Substitutions in a nanobody designed against gamma carbonic anhydrase

The target is a eukaryotic gamma carbonic anhydrase: MLRLWRATGAPSRSALGTSRFARPRRAPERGVTFEHHGCTPDVAAAAFCASTASVVGDVALARDASVWYNCVLRGDGAAIRIGARSNIQDGTVVHVDSDRLGAKGSRPTIVGEDVTVGHMALLHACTLGDRSFVGMSATVMSHATMEEDSMLAAGSLLTGGKTVGAGELWGGRPAKFMRRLKPGEIDFIVESAAAYVDFARSHAPGDA

The starting nanobody, numbered sequentially along its chain, is: EVQLVESGGGLVQAGGSLRLSCVASGIDVEYHGLAWYRQPPGNERDWVATIRVRTIEYADSVKGRFTVSRDNAKNTLYLQMNSLEPEDTATYYCWDNIADIWGQGTLVTVSS

In silico complex, binder last:
Amino acid sequence: MLRLWRATGAPSRSALGTSRFARPRRAPERGVTFEHHGCTPDVAAAAFCASTASVVGDVALARDASVWYNCVLRGDGAAIRIGARSNIQDGTVVHVDSDRLGAKGSRPTIVGEDVTVGHMALLHACTLGDRSFVGMSATVMSHATMEEDSMLAAGSLLTGGKTVGAGELWGGRPAKFMRRLKPGEIDFIVESAAAYVDFARSHAPGDA
Amino acid sequence: EVQLVESGGGLVQAGGSLRLSCVASGIDVEYHGLAWYRQPPGNERDWVATIRVRTIEYADSVKGRFTVSRDNAKNTLYLQMNSLEPEDTATYYCWDNIADIWGQGTLVTVSS
Repeated sequence: MLRLWRATGAPSRSALGTSRFARPRRAPERGVTFEHHGCTPDVAAAAFCASTASVVGDVALARDASVWYNCVLRGDGAAIRIGARSNIQDGTVVHVDSDRLGAKGSRPTIVGEDVTVGHMALLHACTLGDRSFVGMSATVMSHATMEEDSMLAAGSLLTGGKTVGAGELWGGRPAKFMRRLKPGEIDFIVESAAAYVDFARSHAPGDA
Repeated sequence: EVQLVESGGGLVQAGGSLRLSCVASGIDVEYHGLAWYRQPPGNERDWVATIRVRTIEYADSVKGRFTVSRDNAKNTLYLQMNSLEPEDTATYYCWDNIADIWGQGTLVTVSS
């Protein structure tokens, strides 16, 4: 847990708070979106959706959500919803579970508010509660749930139908309960989301 | 652009109280870790207190006398300083951990 993010007394700095380089005029604000069967992704509220992301069909990004480089969000059989201030980091794949026969069995992927989904993750027809944290390269399988204030360790496999309980840390392949999170780790989850809103704004084509 | 503006400093007698404010813009204080630091005349900047979403911490020298808090609706961080001592004389700064931005400071002078 990081209590003091300043380890030593820093010299007084008169350094700027702003870049000295002119920003380009506004470029496209959102990634590449694709209509599918009459559903067009709704990404207007996002802070950033990378131009190299592929966002398909029934996908909605809430206020200050961000989708990073080379992500695939494919809502072609059920909905994908990304909550406020949540970030889907580089190379992550988000998919749903579509109907098999008849008009049954579709399963959305729902991501709550203040969620961090680390690089190269895989989310498939799962539910991530508010302030959950998916470590880089982790996989969350169909019908799995992460409750609020929870964490799945990097590289873990949360198998189908499993639930990471509120306040819990799980890890491994297959993922199992490891311990409860400390208050400072929940602070980190919220601050991770806030930091990614800032990062997203600096990557967004706002000045082109 | 993130901006932090401190106020509430002034001259106060030893044993007295003072409340400092830090008004933020460009961030939402509800989701940030924020801290108070102080710089005594001729000395280095010292950590005073940190407030995060779930945790609050204080330097040993101020524990029990100072209280940090925030008002999310006003986007403002506070430092309530009680039982002030001459050694508390300093310029007080607020700091945002995510943007790594400081306010310009507010001077507190505690007289004997």

All structures and binding effects described here come from computation, not measurement.

The first step applies G33R+D100N to the starting nanobody, the initial template. Binder G33 grazes target W5 and E191, while binder D100 has no lasting contact. The pair is predicted to be harmful and is dropped. The new R33 rests against target E191, but the pose shifts and binder N97 leaves target W5, a loss that may contribute.

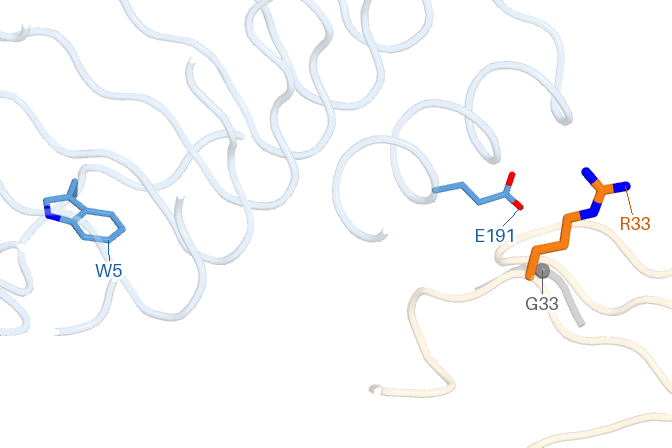
G33R near target W5 and E191, with the old side chain gray, the new one orange and target residues blue. The close-ups each come from a single predicted structure, whose polar contacts are dashed; the description keeps to bonds found in a majority of the models.

The second step is H32R+G33R. Binder H32 brushes target E191 and A194, and G33 again grazes target W5 and E191. This variant scores above the start and becomes the template. In a shifted pose, R32 forms a salt bridge with target D198, and R33 lies against target E191. Pairing a cation with this acidic helix plausibly explains the gain, although this step also differs from the first in keeping binder D100.

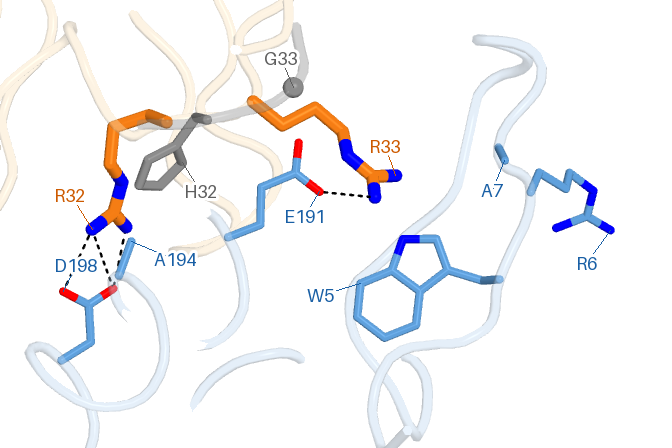
H32R+G33R with target W5, E191, A194 and D198.

Next comes R33K+T55I+E57D. Binder R33 leans on target E191, T55 touches target P183 and hydrogen-bonds to target D187, and E57 has no steady partner. The result scores far below the template. K33 hardly reaches target E191, I55 hydrogen-bonds to target D187 only through backbone, and binder R52 loses its salt bridge to that aspartate as the pose moves. A weakened polar network is a likely cause.

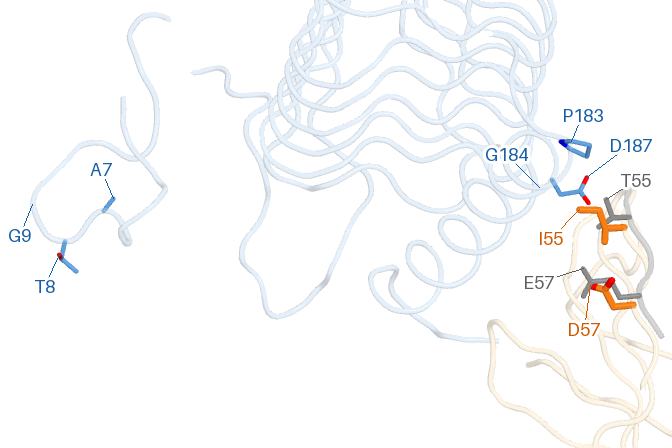
T55I+E57D with target P183, G184 and D187.

R32H+W95N replaces the arginine paired with target D198 and a tryptophan that now makes no regular target contact. The combination is predicted to be very harmful. No reliable pose emerges, so both the missing charge and a possible structural role for the tryptophan remain suspects.

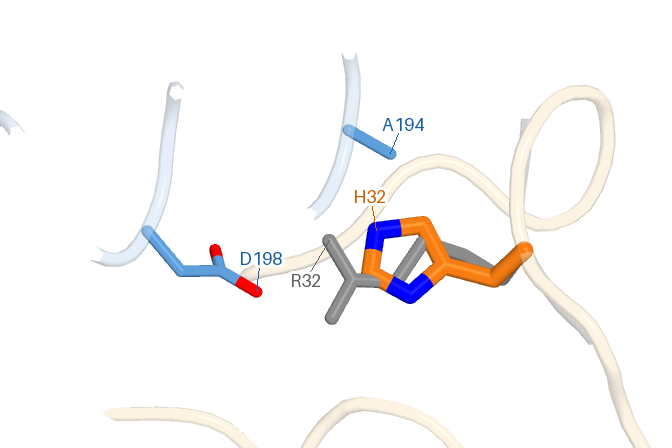
R32H beside target A194 and D198.

In I98Y+D100Q, the outgoing isoleucine sits against target E191 and A195, while the aspartate is unengaged. The variant falls far below the template and cannot be placed with confidence. Tyrosine may be too bulky so close to the helix, though its effect is not isolated.

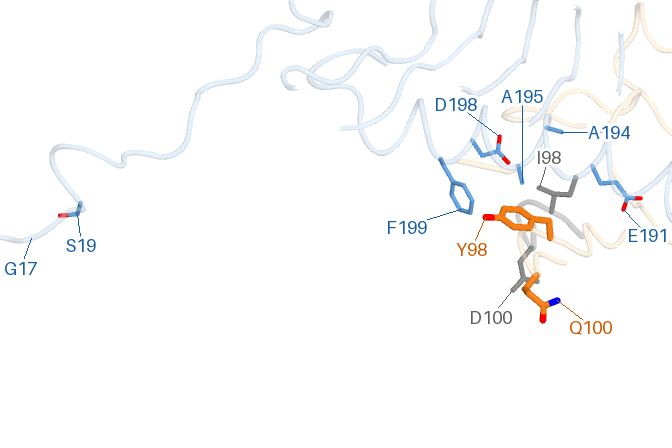
I98Y+D100Q with target E191, A194, A195 and D198.

R33Y+D100N changes the arginine resting on target E191, along with the same free aspartate. A large penalty is predicted. The binding geometry is uncertain, but a neutral ring may suit the target glutamate less well than arginine does.

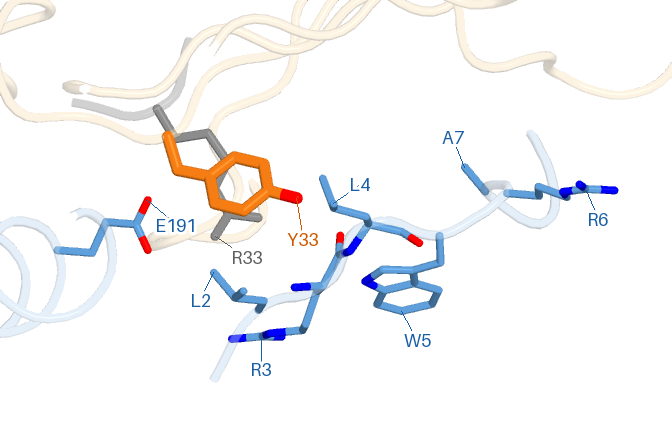
R33Y near target W5, R6 and E191.

The seventh step is Y31H+I98R. Binder Y31 hydrogen-bonds to target R85 and lies against both it and target V190, while I98 covers target E191 and A195. This design scores far below the template, with no dependable pose. Disturbing two packing sites together may be the cause.

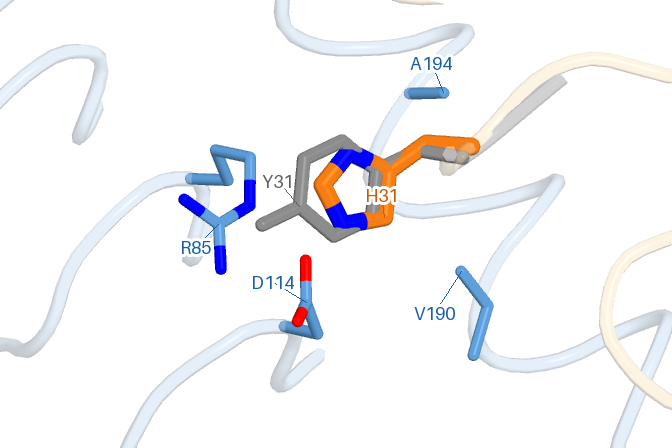
Y31H among target R85, D114, V190 and A194.

R52K+T55I+I98L alters three interface residues. Binder R52 forms salt bridges with target D187 and E191, T55 hydrogen-bonds to target D187, and I98 meets target E191 and A195. The set is predicted to be strongly harmful, and its placement is unresolved. Even modest substitutions could matter here: lysine lacks arginine's broad hydrogen-bonding head, isoleucine lacks threonine's hydroxyl, and leucine branches differently from isoleucine.

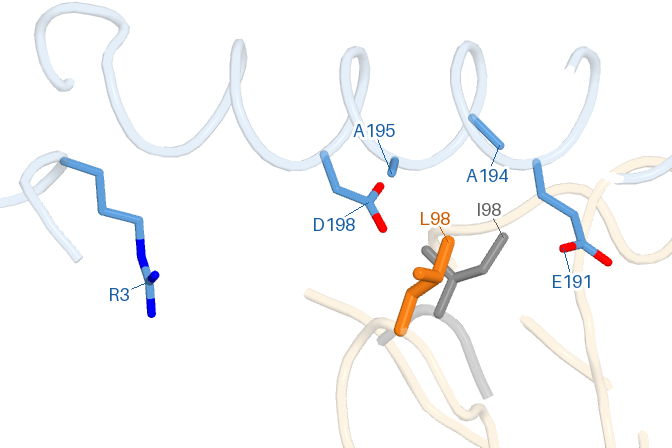
I98L beside target E191, A194, A195 and D198.

With R52Y+E57L+A99F, the arginine bridging target D187 and E191 changes alongside binder A99, which skims target D198, and the unengaged binder E57. The variant scores far below the template. No trustworthy complex results, and removal of the salt bridges is one reasonable explanation.

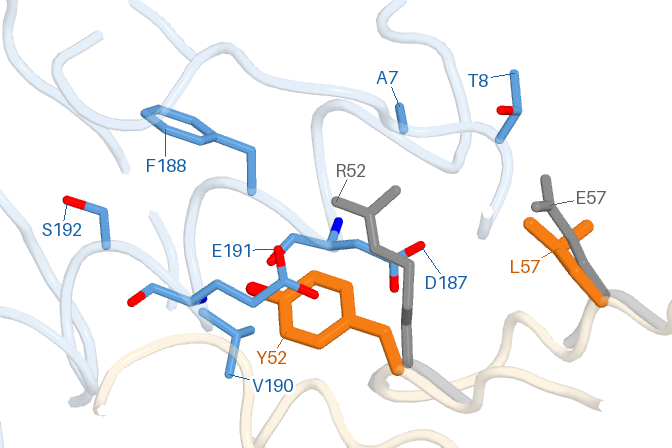
R52Y+E57L laid onto the template's pose, with target D187, F188 and E191.

Y31I+R54N+E57I follows. Binder Y31 engages target R85 and V190, and binder E57 is free. Binder R54 pairs with target D149, touches target I186, makes a backbone hydrogen bond with target D187 and sits near the like charge of target R131. The prediction is one of severe harm. Without a credible pose, contacts cannot show which substitution is responsible.

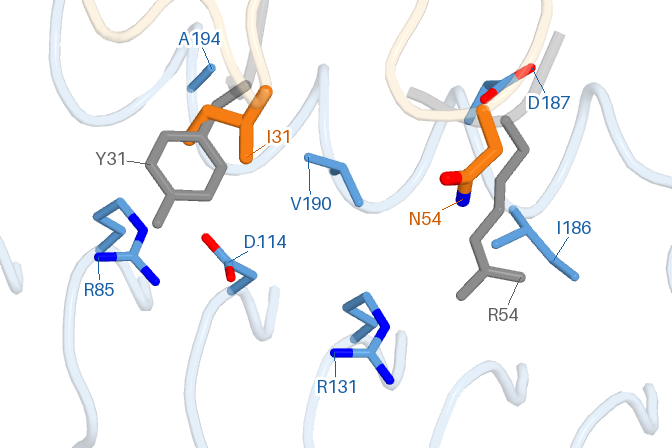
Y31I+R54N laid onto the template's pose, with target R85, R131, I186, D187 and V190.

Y31P+R32W+R52D replaces the tyrosine on target R85 and the arginines paired with target D198, D187 and E191. It scores below the template. The nanobody adopts a different pose, with W32 against target A60, A62 and R81, binder D52 in a salt bridge with target R81, and P31 unengaged. Removing one positive charge and reversing another probably makes the acidic helix a poorer match.

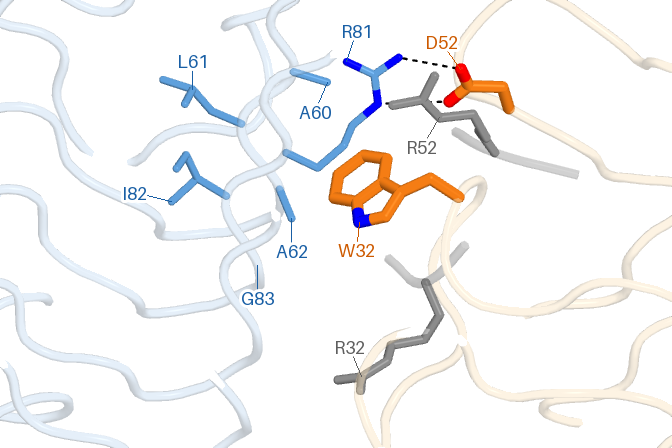
R32W+R52D with target A60, A62 and R81, the old binder laid onto the new pose.

The twelfth step, D28T+R33Y+D100N, exchanges two aspartates lacking steady contacts and the arginine on target E191. It is predicted to be very harmful and yields no settled pose. Adding D28T evidently fails to rescue the pair from the sixth step.

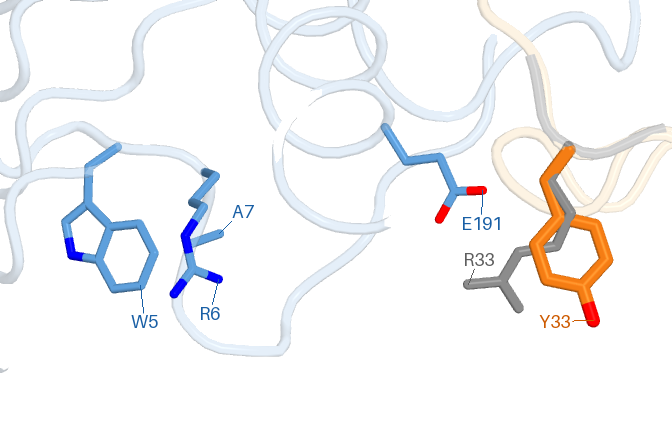
R33Y with target W5, R6, A7 and E191.

In G26D+N97R, the original glycine makes a backbone hydrogen bond with target R201, and the asparagine has no persistent partner. The pair is predicted to be harmless, scoring about level with the template, which is retained. D26 keeps the hydrogen bond and R97 finds no stable contact, suggesting that neither side chain matters much here.

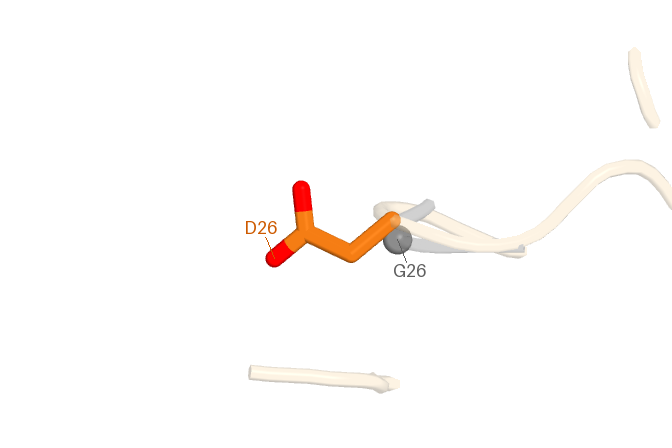
G26D, with no target residue near enough to be drawn.

Y31W+R32P+R54K changes the tyrosine on target R85 and V190 and the arginines paired with target D198 and D149. The variant scores far below the template, and its pose is doubtful. Proline cannot form the salt bridge with target D198 and may also distort the loop, though the other substitutions could contribute.

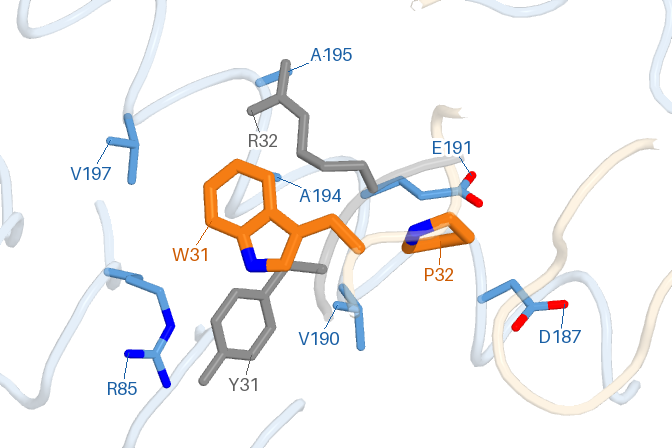
Y31W+R32P laid onto the template's pose, with target R85, V190, E191 and A194.

G26R+Y31R revisits the glycine bonded to target R201 and the tyrosine on target R85 and V190. Together they are predicted to be helpful, and both enter the template. R26 preserves the backbone bond. R31 still lies along target R85 and V190 and adds a salt bridge to target D114. That bridge may outweigh both the nearby positive charge of target R85 and the loss of a backbone hydrogen bond between binder V53 and target D187, although neither substitution is tested alone.

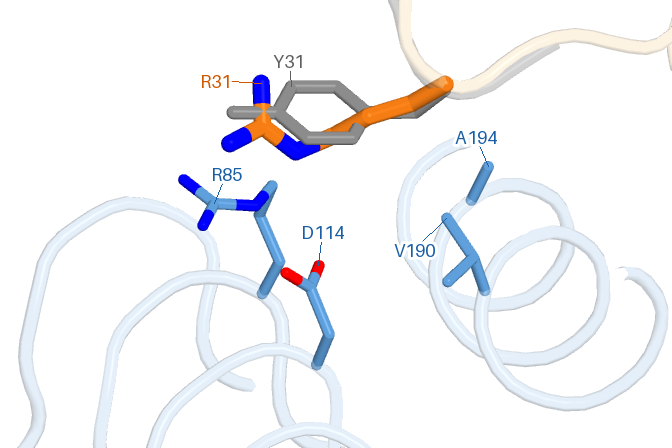
Y31R with target R85, D114, V190 and A194.

The next step is V53P+R54I+N97R. Binder V53 touches target V190, R54 contacts target D149, I186 and D187 near target R131, and binder N97 just reaches target W5. The variant scores above the template and replaces it. In a shifted pose, P53 nestles against target D187, V190 and E191. I54 gives up the salt bridge with target D149 but lies on target P183 and I186 and keeps its backbone bond. Binder T55 gains packing against target D187, while R97 is unengaged. Closer packing and relief of the repulsion from target R131 may explain the gain.

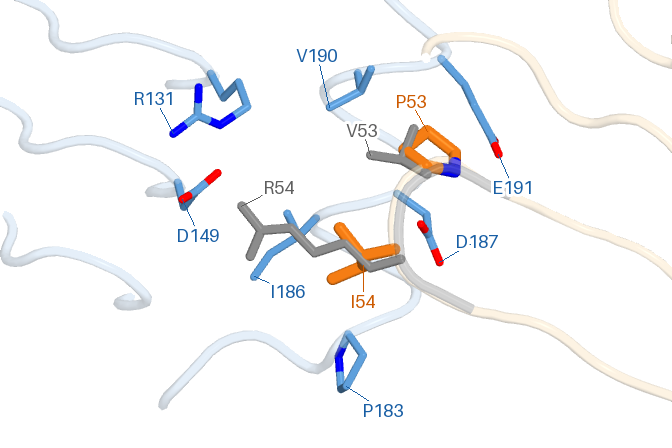
V53P+R54I with target R131, D149, P183, I186, D187 and V190.

The best design carries G26R+Y31R+H32R+G33R+V53P+R54I+N97R and scores far above the start, with a confidently predicted interface. Its sequence is: EVQLVESGGGLVQAGGSLRLSCVASRIDVERRRLAWYRQPPGNERDWVATIRPITIEYADSVKGRFTVSRDNAKNTLYLQMNSLEPEDTATYYCWDRIADIWGQGTLVTVSS

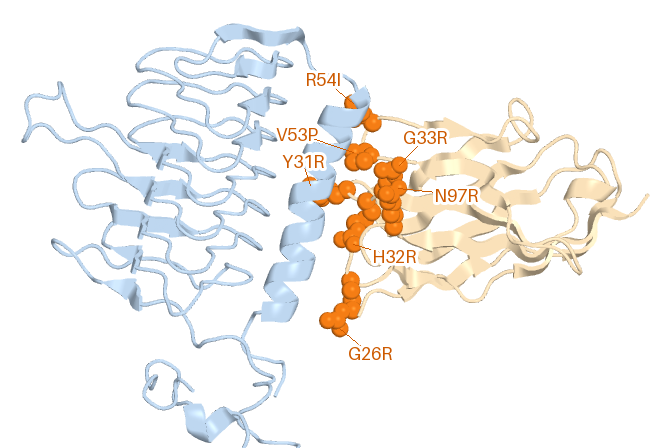
The whole final complex, with the target pale blue, the binder pale orange and side chains that differ from the start as orange spheres.

Against this target, the predictions favor arginines facing its acidic residues: binder position 32 opposite target D198, 52 opposite target D187 and E191, 33 against target E191, and 31 reaching target D114. They also favor compact nonpolar packing along the helix, from proline at binder position 53 and isoleucine at 54 and 98, with threonine at 55 hydrogen-bonding to target D187. Binder positions 26 and 97 appear tolerant. The predictions disfavor variants that replace arginine at 32, 33 or 52, even with lysine at the latter two, remove the hydroxyl at 55, or exchange isoleucine at 98. Because every step combines substitutions, these preferences for single positions remain inferences.